# Side-chain recognition in a minibinder for a RusA family endonuclease

The target is a RusA family crossover junction endodeoxyribonuclease from Clostridium botulinum, or possibly one domain of it.

Target sequence: MKLEINGQELTHWETGKLIKRLPGMNDIVKESKKGRGCYQPYSKMKQYYQTIIYSKAVKLPGFNKVNITIDWYEPNAKRDIDNITAGSKFILDALVKASIIQDDSQKFVKALYHNIHIDKKNPRIEVTLKE

Starting binder sequence: MRLSTPEGAAFVRELVRRVGREFGLEVPYTFDPPAPDDPSDKGLVVLLVNGRALPVMIKGVDDPKERREAAAKLRRALARQ

Predicted structure:
């Protein structure tokens, strides 16, 4: 089963301007470090991207145990692989929220594969779930 | 006004209605306001259009610039549909 997130749907969580990719490790760390008491800006950032991904994920069937492959079609070669793949946090959280998987522990996610591509004309993220 | 207040919620309601009408739409939405003591005054508006959920982060609406920015963000989200 396959889920596609088109780059034209990926906008900046604060400005709404087109960015064509999910936030990466650098964005996550920066936003997480701002948190203080009831002020948790990373929670809003997560909610933003979970909303986009959740709306597509609810069309998938539920799985008990899965291998997940994420193909990242980046708009350019500027981001390092670890920065890019940190964005899987938003994808996994959305899959859990949509009840596609029970949680993202080793009990329910057997493997998480990442492949990085560059596609300037059609940046996107393809998520493949296979039992 | 702060988005955490009833006046903030009323502003969001009217803003969604007005911007939706620019596109010929009556747009259902949800609004998750900031906590009353949140210094950022950022709230999340989720527009429900054509079976899709479109998040829009907005912040404080104390002056005309903030009001224009909130409207611009909603227009950008709807224009992509």
């Amino acid at each position: 089963m396959k889920l596609e997130i088109n780059g034209q749907e990926l906008t900046h969580w604060e400005t709404g301007k087109l960015i064509k990719r999910l936030p990466g490790m650098n964005d996550i760390v920066k936003e997480s470090k701002k948190g203080r008491g009831c002020y948790q800006p990373y929670s809003k950032m997560k909610q933003y991207y979970q909303t986009i991904i959740y709306s597509k994920a609810v069309k998938l069937p539920g799985f008990n145990k899965v291998n997940i492959t994420i193909d990242w079609y980046e708009p350019n070669a500027k981001r390092d692989i670890d920065n890019i793949t940190a964005g899987s946090k938003f994808i996994l959280d959305a899959l859990v929220k949509a009840s596609i998987i029970q949680d993202d522990s080793q009990k329910f996610v057997k493997a998480l594969y990442h492949n990085i591509h560059i596609d300037k004309k059609n940046p996107r993220i393809e998520v493949t779930l296979k039992e | 006004m702060r988005l955490s207040t009833p006046e903030g919620a009323a502003f969001v309601r009217e803003l969604v209605r007005r911007v939706g009408r620019e596109f010929g739409l009556e747009v259902p939405y949800t609004f998750d306001p900031p906590a009353p003591d949140d210094p950022s005054d950022k709230g999340l508006v989720v527009l429900l259009v054509n079976g899709r959920a479109l998040p829009v982060m907005i912040k404080g609406v104390d002056d005309p610039k903030e009001r224009r920015e909130a409207a611009a963000k909603l227009r950008r989200a709807l224009a992509r549909q």

The structures and effects described here are computed predictions, and none has been verified by measurement.

Mutant 1. The edit M57Y replaces Met57, which lies on the binder's third strand and packs against target Lys44. The M57Y mutant is predicted to bind the target far worse than the starting design. The model finds no reliable binding pose for it. A rigid aromatic ring may not fit the space that a flexible methionine occupies, and Met57 stays.

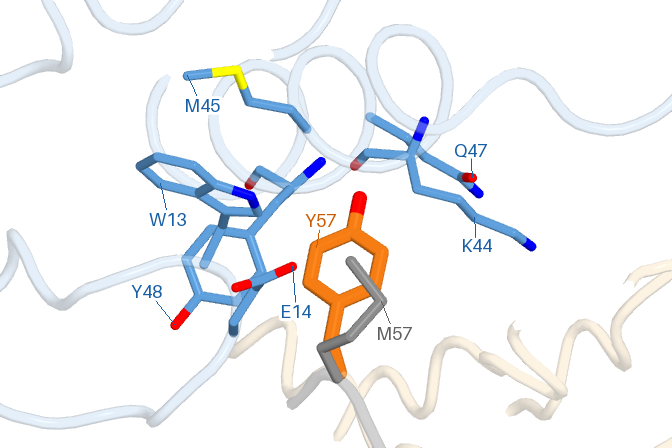
M57Y on the earlier design's pose near target Trp13, Lys44 and Tyr48, with the old side chain gray, the new one orange and target residues blue. Each close-up shows one of several predicted models, with close polar atoms joined by dashes; the text goes by what most predictions agree on, which may be fewer bonds.

Mutant 2. D32E lengthens Asp32, on the binder's first strand, which forms a salt bridge with target Lys44 and a hydrogen bond with target Gln47. For binding to the target, D32E is predicted to be beneficial. Glu32 keeps the bond to Gln47 and gives up the salt bridge, which passes to binder Asp38. Binder Pro39 also gains contact with target Cys38, and the backbone of binder Lys42 bonds to Lys44. The extra methylene probably lets the neighboring loop settle against the target. This becomes the best design so far.

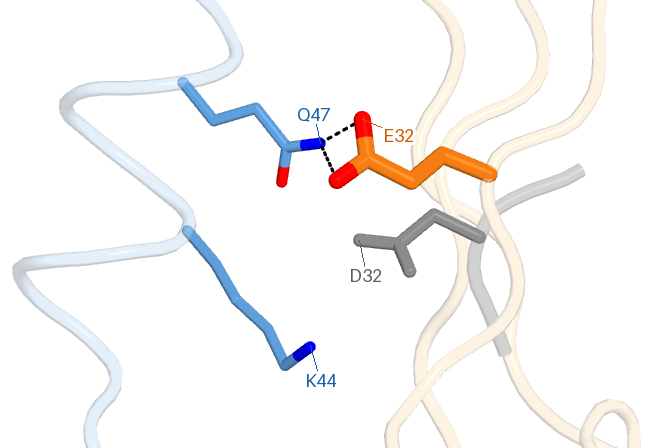
D32E with target Lys44 and Gln47.

Mutant 3. K42Y alters the binder's loop at Lys42, which forms a salt bridge with target Glu14 and meets target Lys44 through packing and a backbone hydrogen bond. K42Y is expected to lower affinity for the target. Tyr42 keeps the Lys44 contacts, packs against target Trp13 and Glu14, and hydrogen-bonds to the latter, while binder Asp37 loses touch with target Cys38. The new packing apparently does not make up for leaving Glu14 without a charged partner. The edit is dropped.

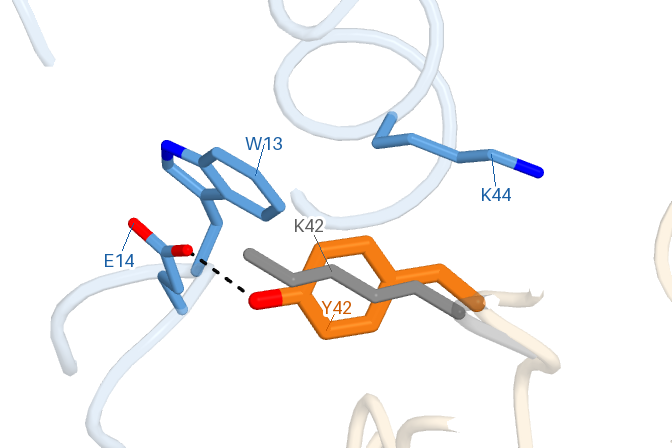
K42Y with target Trp13, Glu14 and Lys44.

Mutant 4. D38S removes the charge of binder Asp38, the loop residue now paired with target Lys44. The mutant's predicted affinity sinks far below that of the best design so far. No dependable complex emerges, probably because a short, neutral serine cannot replace the salt bridge. Asp38 is retained.

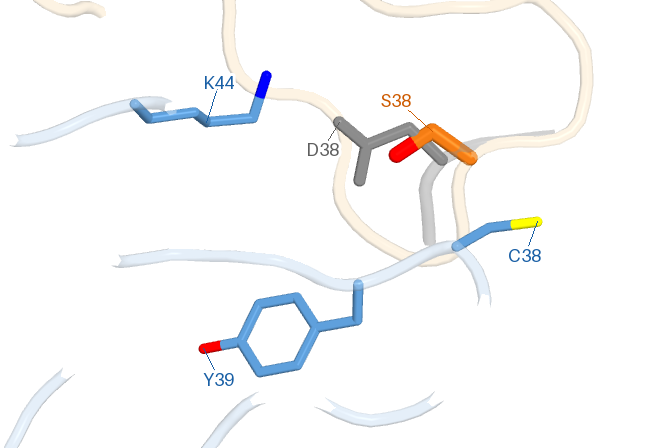
D38S on the earlier design's pose, with target Cys38, Tyr39 and Lys44.

Mutant 5. K73E reverses the charge of Lys73, on the binder's second helix, which hydrogen-bonds to the backbone of target Glu14 and packs against target Thr15. With K73E, affinity for the target is expected to fall steeply. The model cannot place this binder with confidence. A carboxylate is likely unwelcome beside a backbone carbonyl and an acidic side chain, and the edit is discarded.

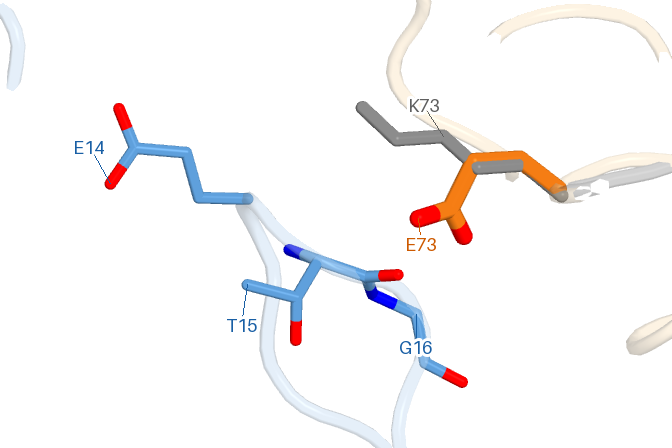
K73E on the earlier design's pose, with target Glu14, Thr15 and Gly16.

Mutant 6. E32H puts an imidazole in place of binder Glu32, the hydrogen-bond partner of target Gln47. The E32H mutant is predicted to bind far worse than the best design so far, and its pose is uncertain. Histidine can form hydrogen bonds, but its largely neutral ring probably cannot reproduce the geometry or charge of glutamate. Glu32 stays.

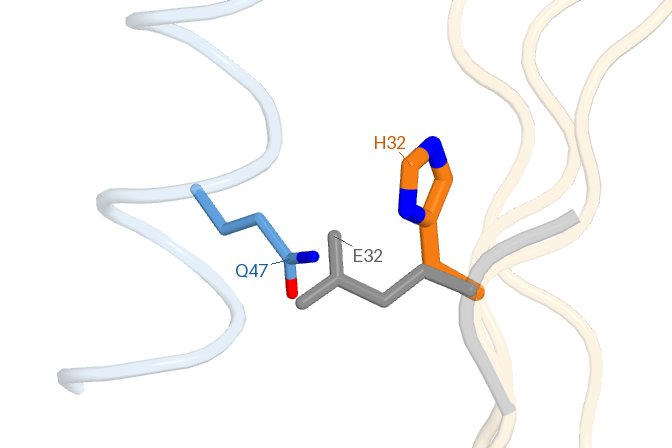
E32H on the earlier design's pose, with target Gln47.

Mutant 7. D38R puts a positive charge where binder Asp38 pairs with target Lys44. For binding to the target, D38R is predicted to be severely detrimental. No convincing pose is found. Arginine would bring bulk and a like charge toward the lysine, which fits the inference from serine that this site needs an acid. The edit is not kept.

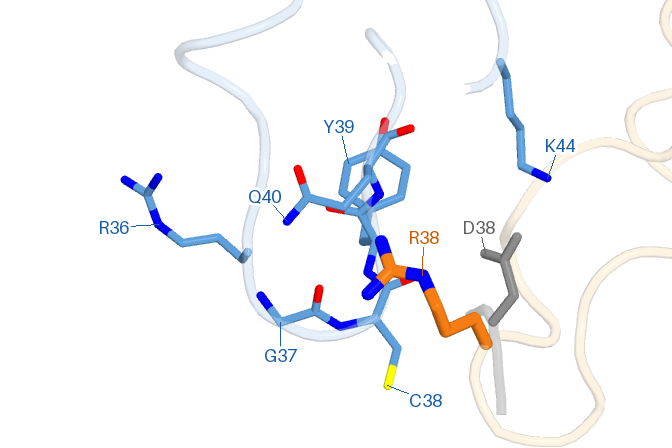
D38R on the earlier design's pose, with target Arg36, Cys38, Tyr39 and Lys44.

Mutant 8. E32Y offers a phenol in place of the binder carboxylate that bonds to target Gln47. E32Y is expected to lower affinity sharply. The modelled complex is too uncertain for its contacts to be read. As with histidine, a ring seems a poor substitute for a flexible acid, even when it carries a polar group. Glu32 is retained.

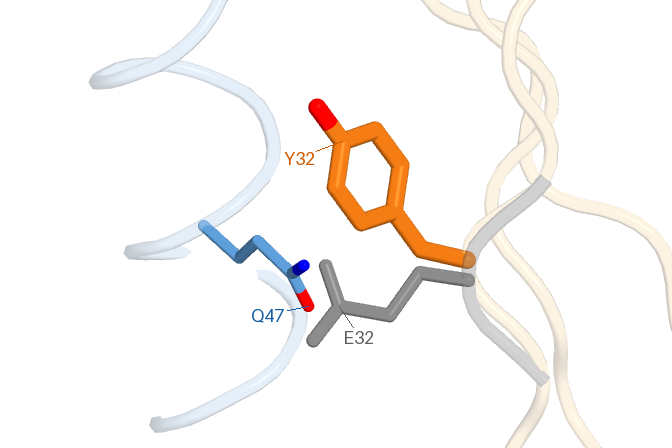
E32Y with target Gln47.

Mutant 9. L44G and P55M change two binder strands together. Leu44, on the second, packs against target Gln47, and Pro55, on the third, rests on target Tyr48, Thr51 and Ile52. The double mutant's predicted affinity drops far below that of the best design so far, with no credible pose. Glycine removes packing and may loosen the strand, while methionine may crowd the target's helix. Their effects cannot be separated, and neither is kept.

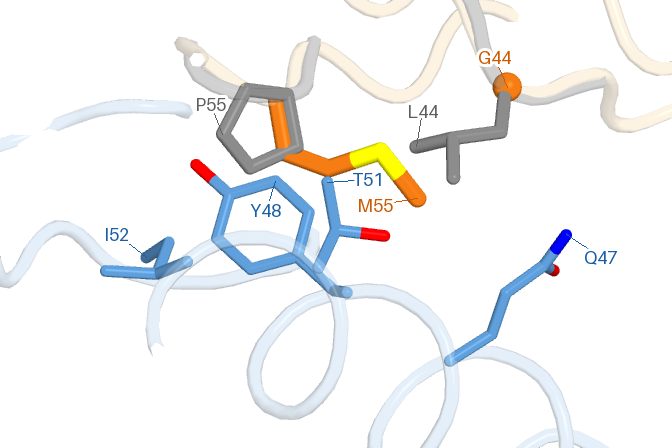
L44G and P55M on the earlier design's pose, with target Gln47, Tyr48, Thr51 and Ile52.

Mutant 10. D38E lengthens the binder's salt-bridge partner for target Lys44, and P55F enlarges the residue lying on target Tyr48, Thr51 and Ile52. With this pair, affinity is expected to decrease greatly. The binder has no well-defined placement. Phenylalanine may be too large for the proline's site, or glutamate may misplace the charge it preserves. Either could be responsible, and both are discarded.

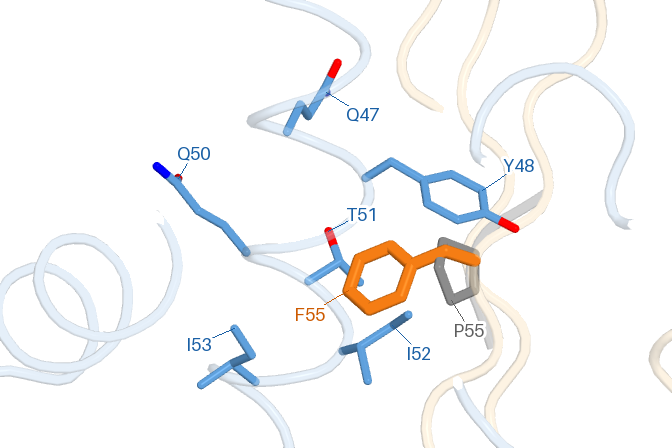
P55F on the earlier design's pose, with target Gln47, Tyr48, Thr51 and Ile52.

Mutant 11. P39G removes the ring of binder Pro39, which packs against target Cys38 and Tyr39. The P39G mutant is predicted to bind far worse, and the model gives it no trustworthy pose. Proline supplies both a nonpolar surface and a constrained backbone, so glycine probably costs packing and also loosens the loop that carries Asp38. Pro39 stays.

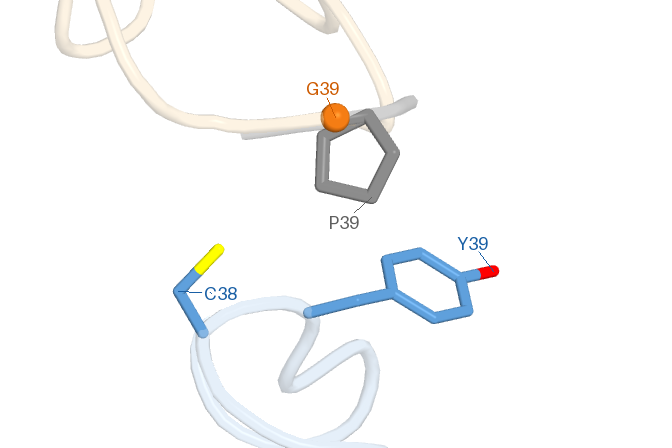
P39G with target Cys38 and Tyr39.

Mutant 12. M57I replaces binder Met57, which in the best design so far touches target Trp13 as well as Lys44. For binding to the target, M57I is predicted to be strongly detrimental. The pose becomes unreliable. Isoleucine is nonpolar and similar in volume, but it is shorter and branches near the backbone, so shape appears to matter here. The edit is dropped.

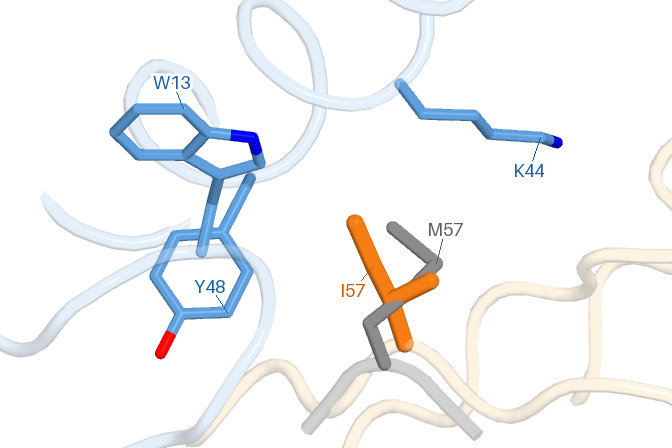
M57I with target Trp13, Lys44 and Tyr48.

Mutant 13. M57N puts a short amide where binder Met57 packs against target Trp13 and Lys44. M57N is expected to lower affinity greatly, and no stable placement is found. Taken with tyrosine and isoleucine, the result suggests that the site favors a long, unbranched, nonpolar chain. Met57 is retained.

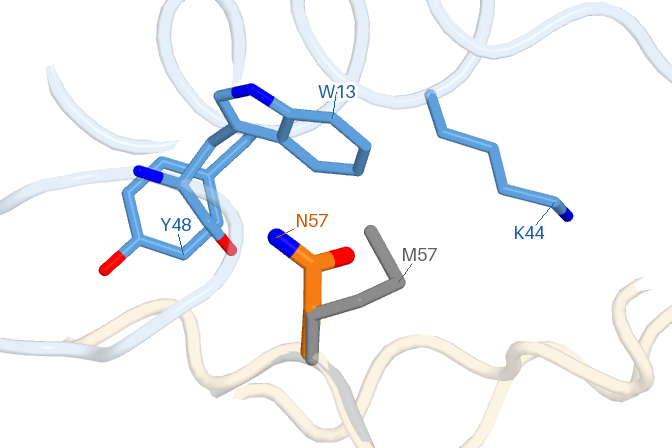
M57N on the earlier design's pose, with target Trp13, Lys44 and Tyr48.

Mutant 14. D37N neutralizes Asp37, a binder loop residue that packs against target Cys38. The mutant's predicted affinity stays about level with that of the best design so far. Asn37 makes the same contact. The amide has nearly the shape of the acid, and with no salt bridge to the target at stake, the charge seems to matter little. The edit brings no clear gain and is not carried forward.

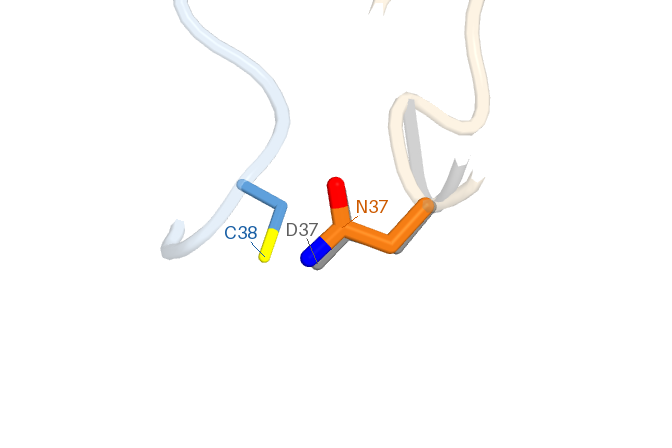
D37N with target Cys38.

Mutant 15. E32N shortens and neutralizes binder Glu32, which bonds to target Gln47. With E32N, affinity is expected to decrease sharply, and the model settles on no dependable pose. Asparagine resembles the original aspartate in size, yet only the two acids give a credible complex here. Negative charge therefore seems important, although Glu32 forms no salt bridge with the target in the best design so far. Glu32 stays.

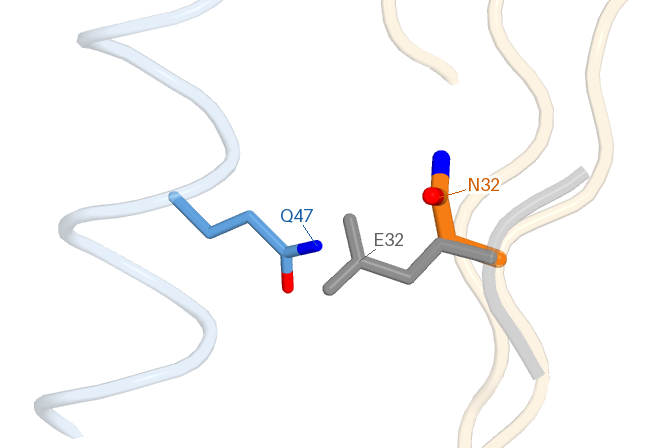
E32N on the earlier design's pose, with target Gln47.

Mutant 16. A53V enlarges Ala53, on the binder's third strand, which only grazes target Thr51, Ile52 and Ser55. The A53V mutant is predicted to bind the target better. Val53 packs against target Thr51 and Ser55. Its two added methyl groups probably fill a small gap beside the target's helix, and its branched shape suits a strand. This becomes the best design so far.

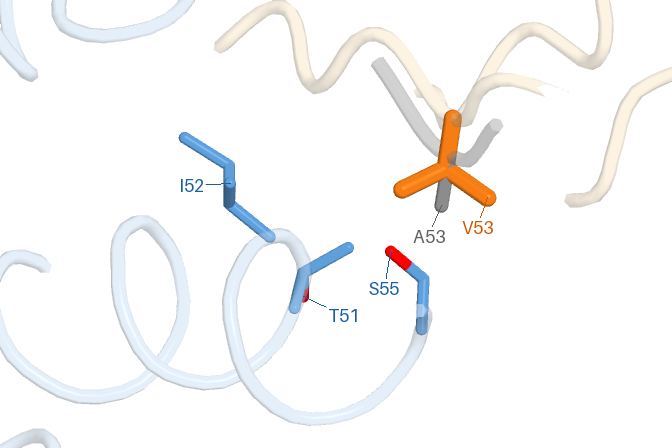
A53V with target Thr51, Ile52 and Ser55.

Mutant 17. K42W and K73L replace two binder lysines. Lys42 pairs with target Glu14 and contacts target Lys44, while Lys73 bonds to the Glu14 backbone and packs against target Thr15. For binding to the target, the pair is predicted to be beneficial. Trp42 packs against target Trp13, Tyr39, Pro41 and Lys44 and keeps the backbone bond to Lys44. Leu73 gives up the hydrogen bond but still packs on Thr15. Elsewhere in the binder, Lys59 takes over the salt bridge to Glu14, Met57 packs against Trp13, and Asp37 leaves target Cys38. Unlike the Tyr42 mutant, this one gains broad aromatic packing while Glu14 keeps a charged partner, which may explain the difference. Neither edit can be credited alone, and both enter the best design so far.

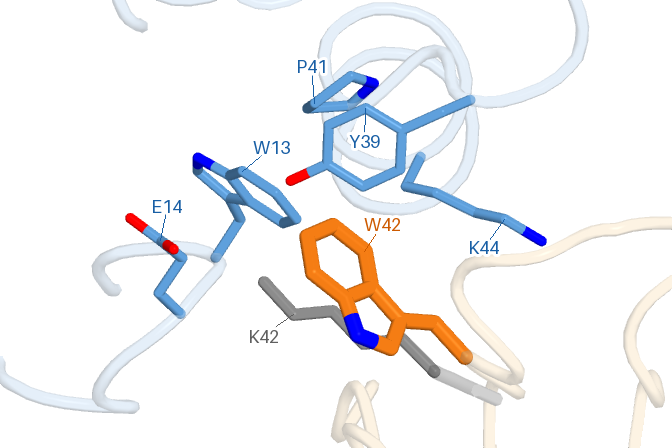
K42W with target Trp13, Glu14, Tyr39, Pro41 and Lys44.

Mutant 18. P55A trims binder Pro55, now packed against target Tyr48 and Ile52. R76Q neutralizes Arg76, on the binder's second helix, which bonds to the backbone of target Thr15 and packs on Gly16 and Lys17, close to the latter's positive charge. Together the edits are expected to lower affinity. Ala55 keeps both neighbors and adds a backbone bond to Tyr48, and Gln76 bonds to the backbones of Thr15 and Gly16. Binder Glu32 gains a salt bridge with target Lys97, and binder Leu44 reaches Tyr48 and Thr51. However, binder Pro39 and Ser40 lose target Tyr39, and Trp42 loses target Pro41. The binder seems to shift at a cost to its loop packing, though the responsible edit is unknown. Neither is kept.

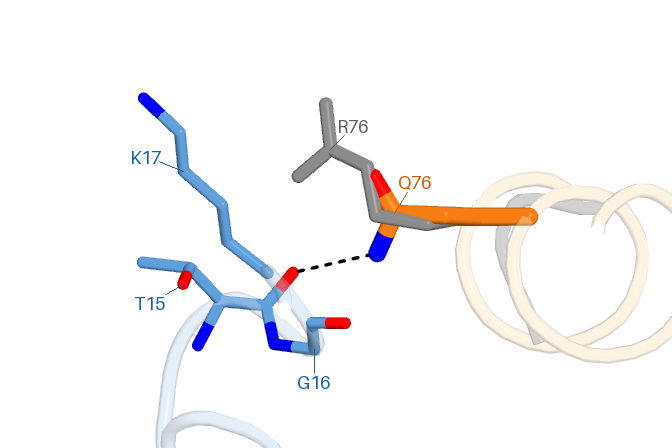
R76Q with target Thr15, Gly16 and Lys17.

The best design overall is mutant 17, which carries D32E, K42W, A53V and K73L. It has a confidently modelled interface and is predicted to bind far better than the starting design.

Final binder sequence: MRLSTPEGAAFVRELVRRVGREFGLEVPYTFEPPAPDDPSDWGLVVLLVNGRVLPVMIKGVDDPKERREAAALLRRALARQ

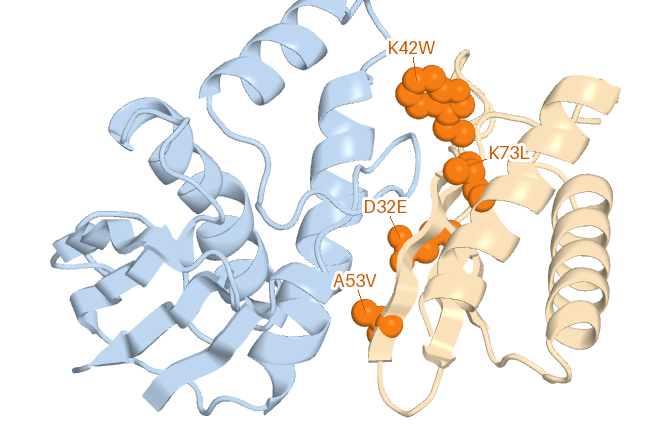
The final complex, with the target pale blue, the binder pale orange and the side chains that differ from the start as orange spheres.

The predictions favor a binder that surrounds target Lys44 with complementary groups: an aspartate at binder position 38 for its charge, a flexible methionine at 57, and, in the best combination found, a tryptophan at 42 that also covers target Trp13, Tyr39 and Pro41. Target Glu14 appears to need a positive partner, which binder Lys59 supplies. Binder position 32 favors an acid facing target Gln47, with glutamate ahead of aspartate, and position 39 favors proline against target Cys38 and Tyr39.

Along the target's helix from Gln47 to Ser55, the favored design presents modest nonpolar side chains at binder Leu44, Val46, Val53 and Pro55, although only position 53 is tested alone. On the binder's second helix, leucine is acceptable at 73 alongside Trp42, while Arg76 and Arg80 bond to the target's backbone. Position 37 accepts an acid or its amide.

The predictions disfavor histidine, tyrosine or asparagine at binder position 32, serine or arginine at 38, and glycine at 39. They also disfavor tyrosine as a lone edit at 42, tyrosine, isoleucine or asparagine at 57, and glutamate at 73. Every mutant that replaces Pro55 is predicted to bind worse, but each carries a second edit, so keeping that proline is a precaution.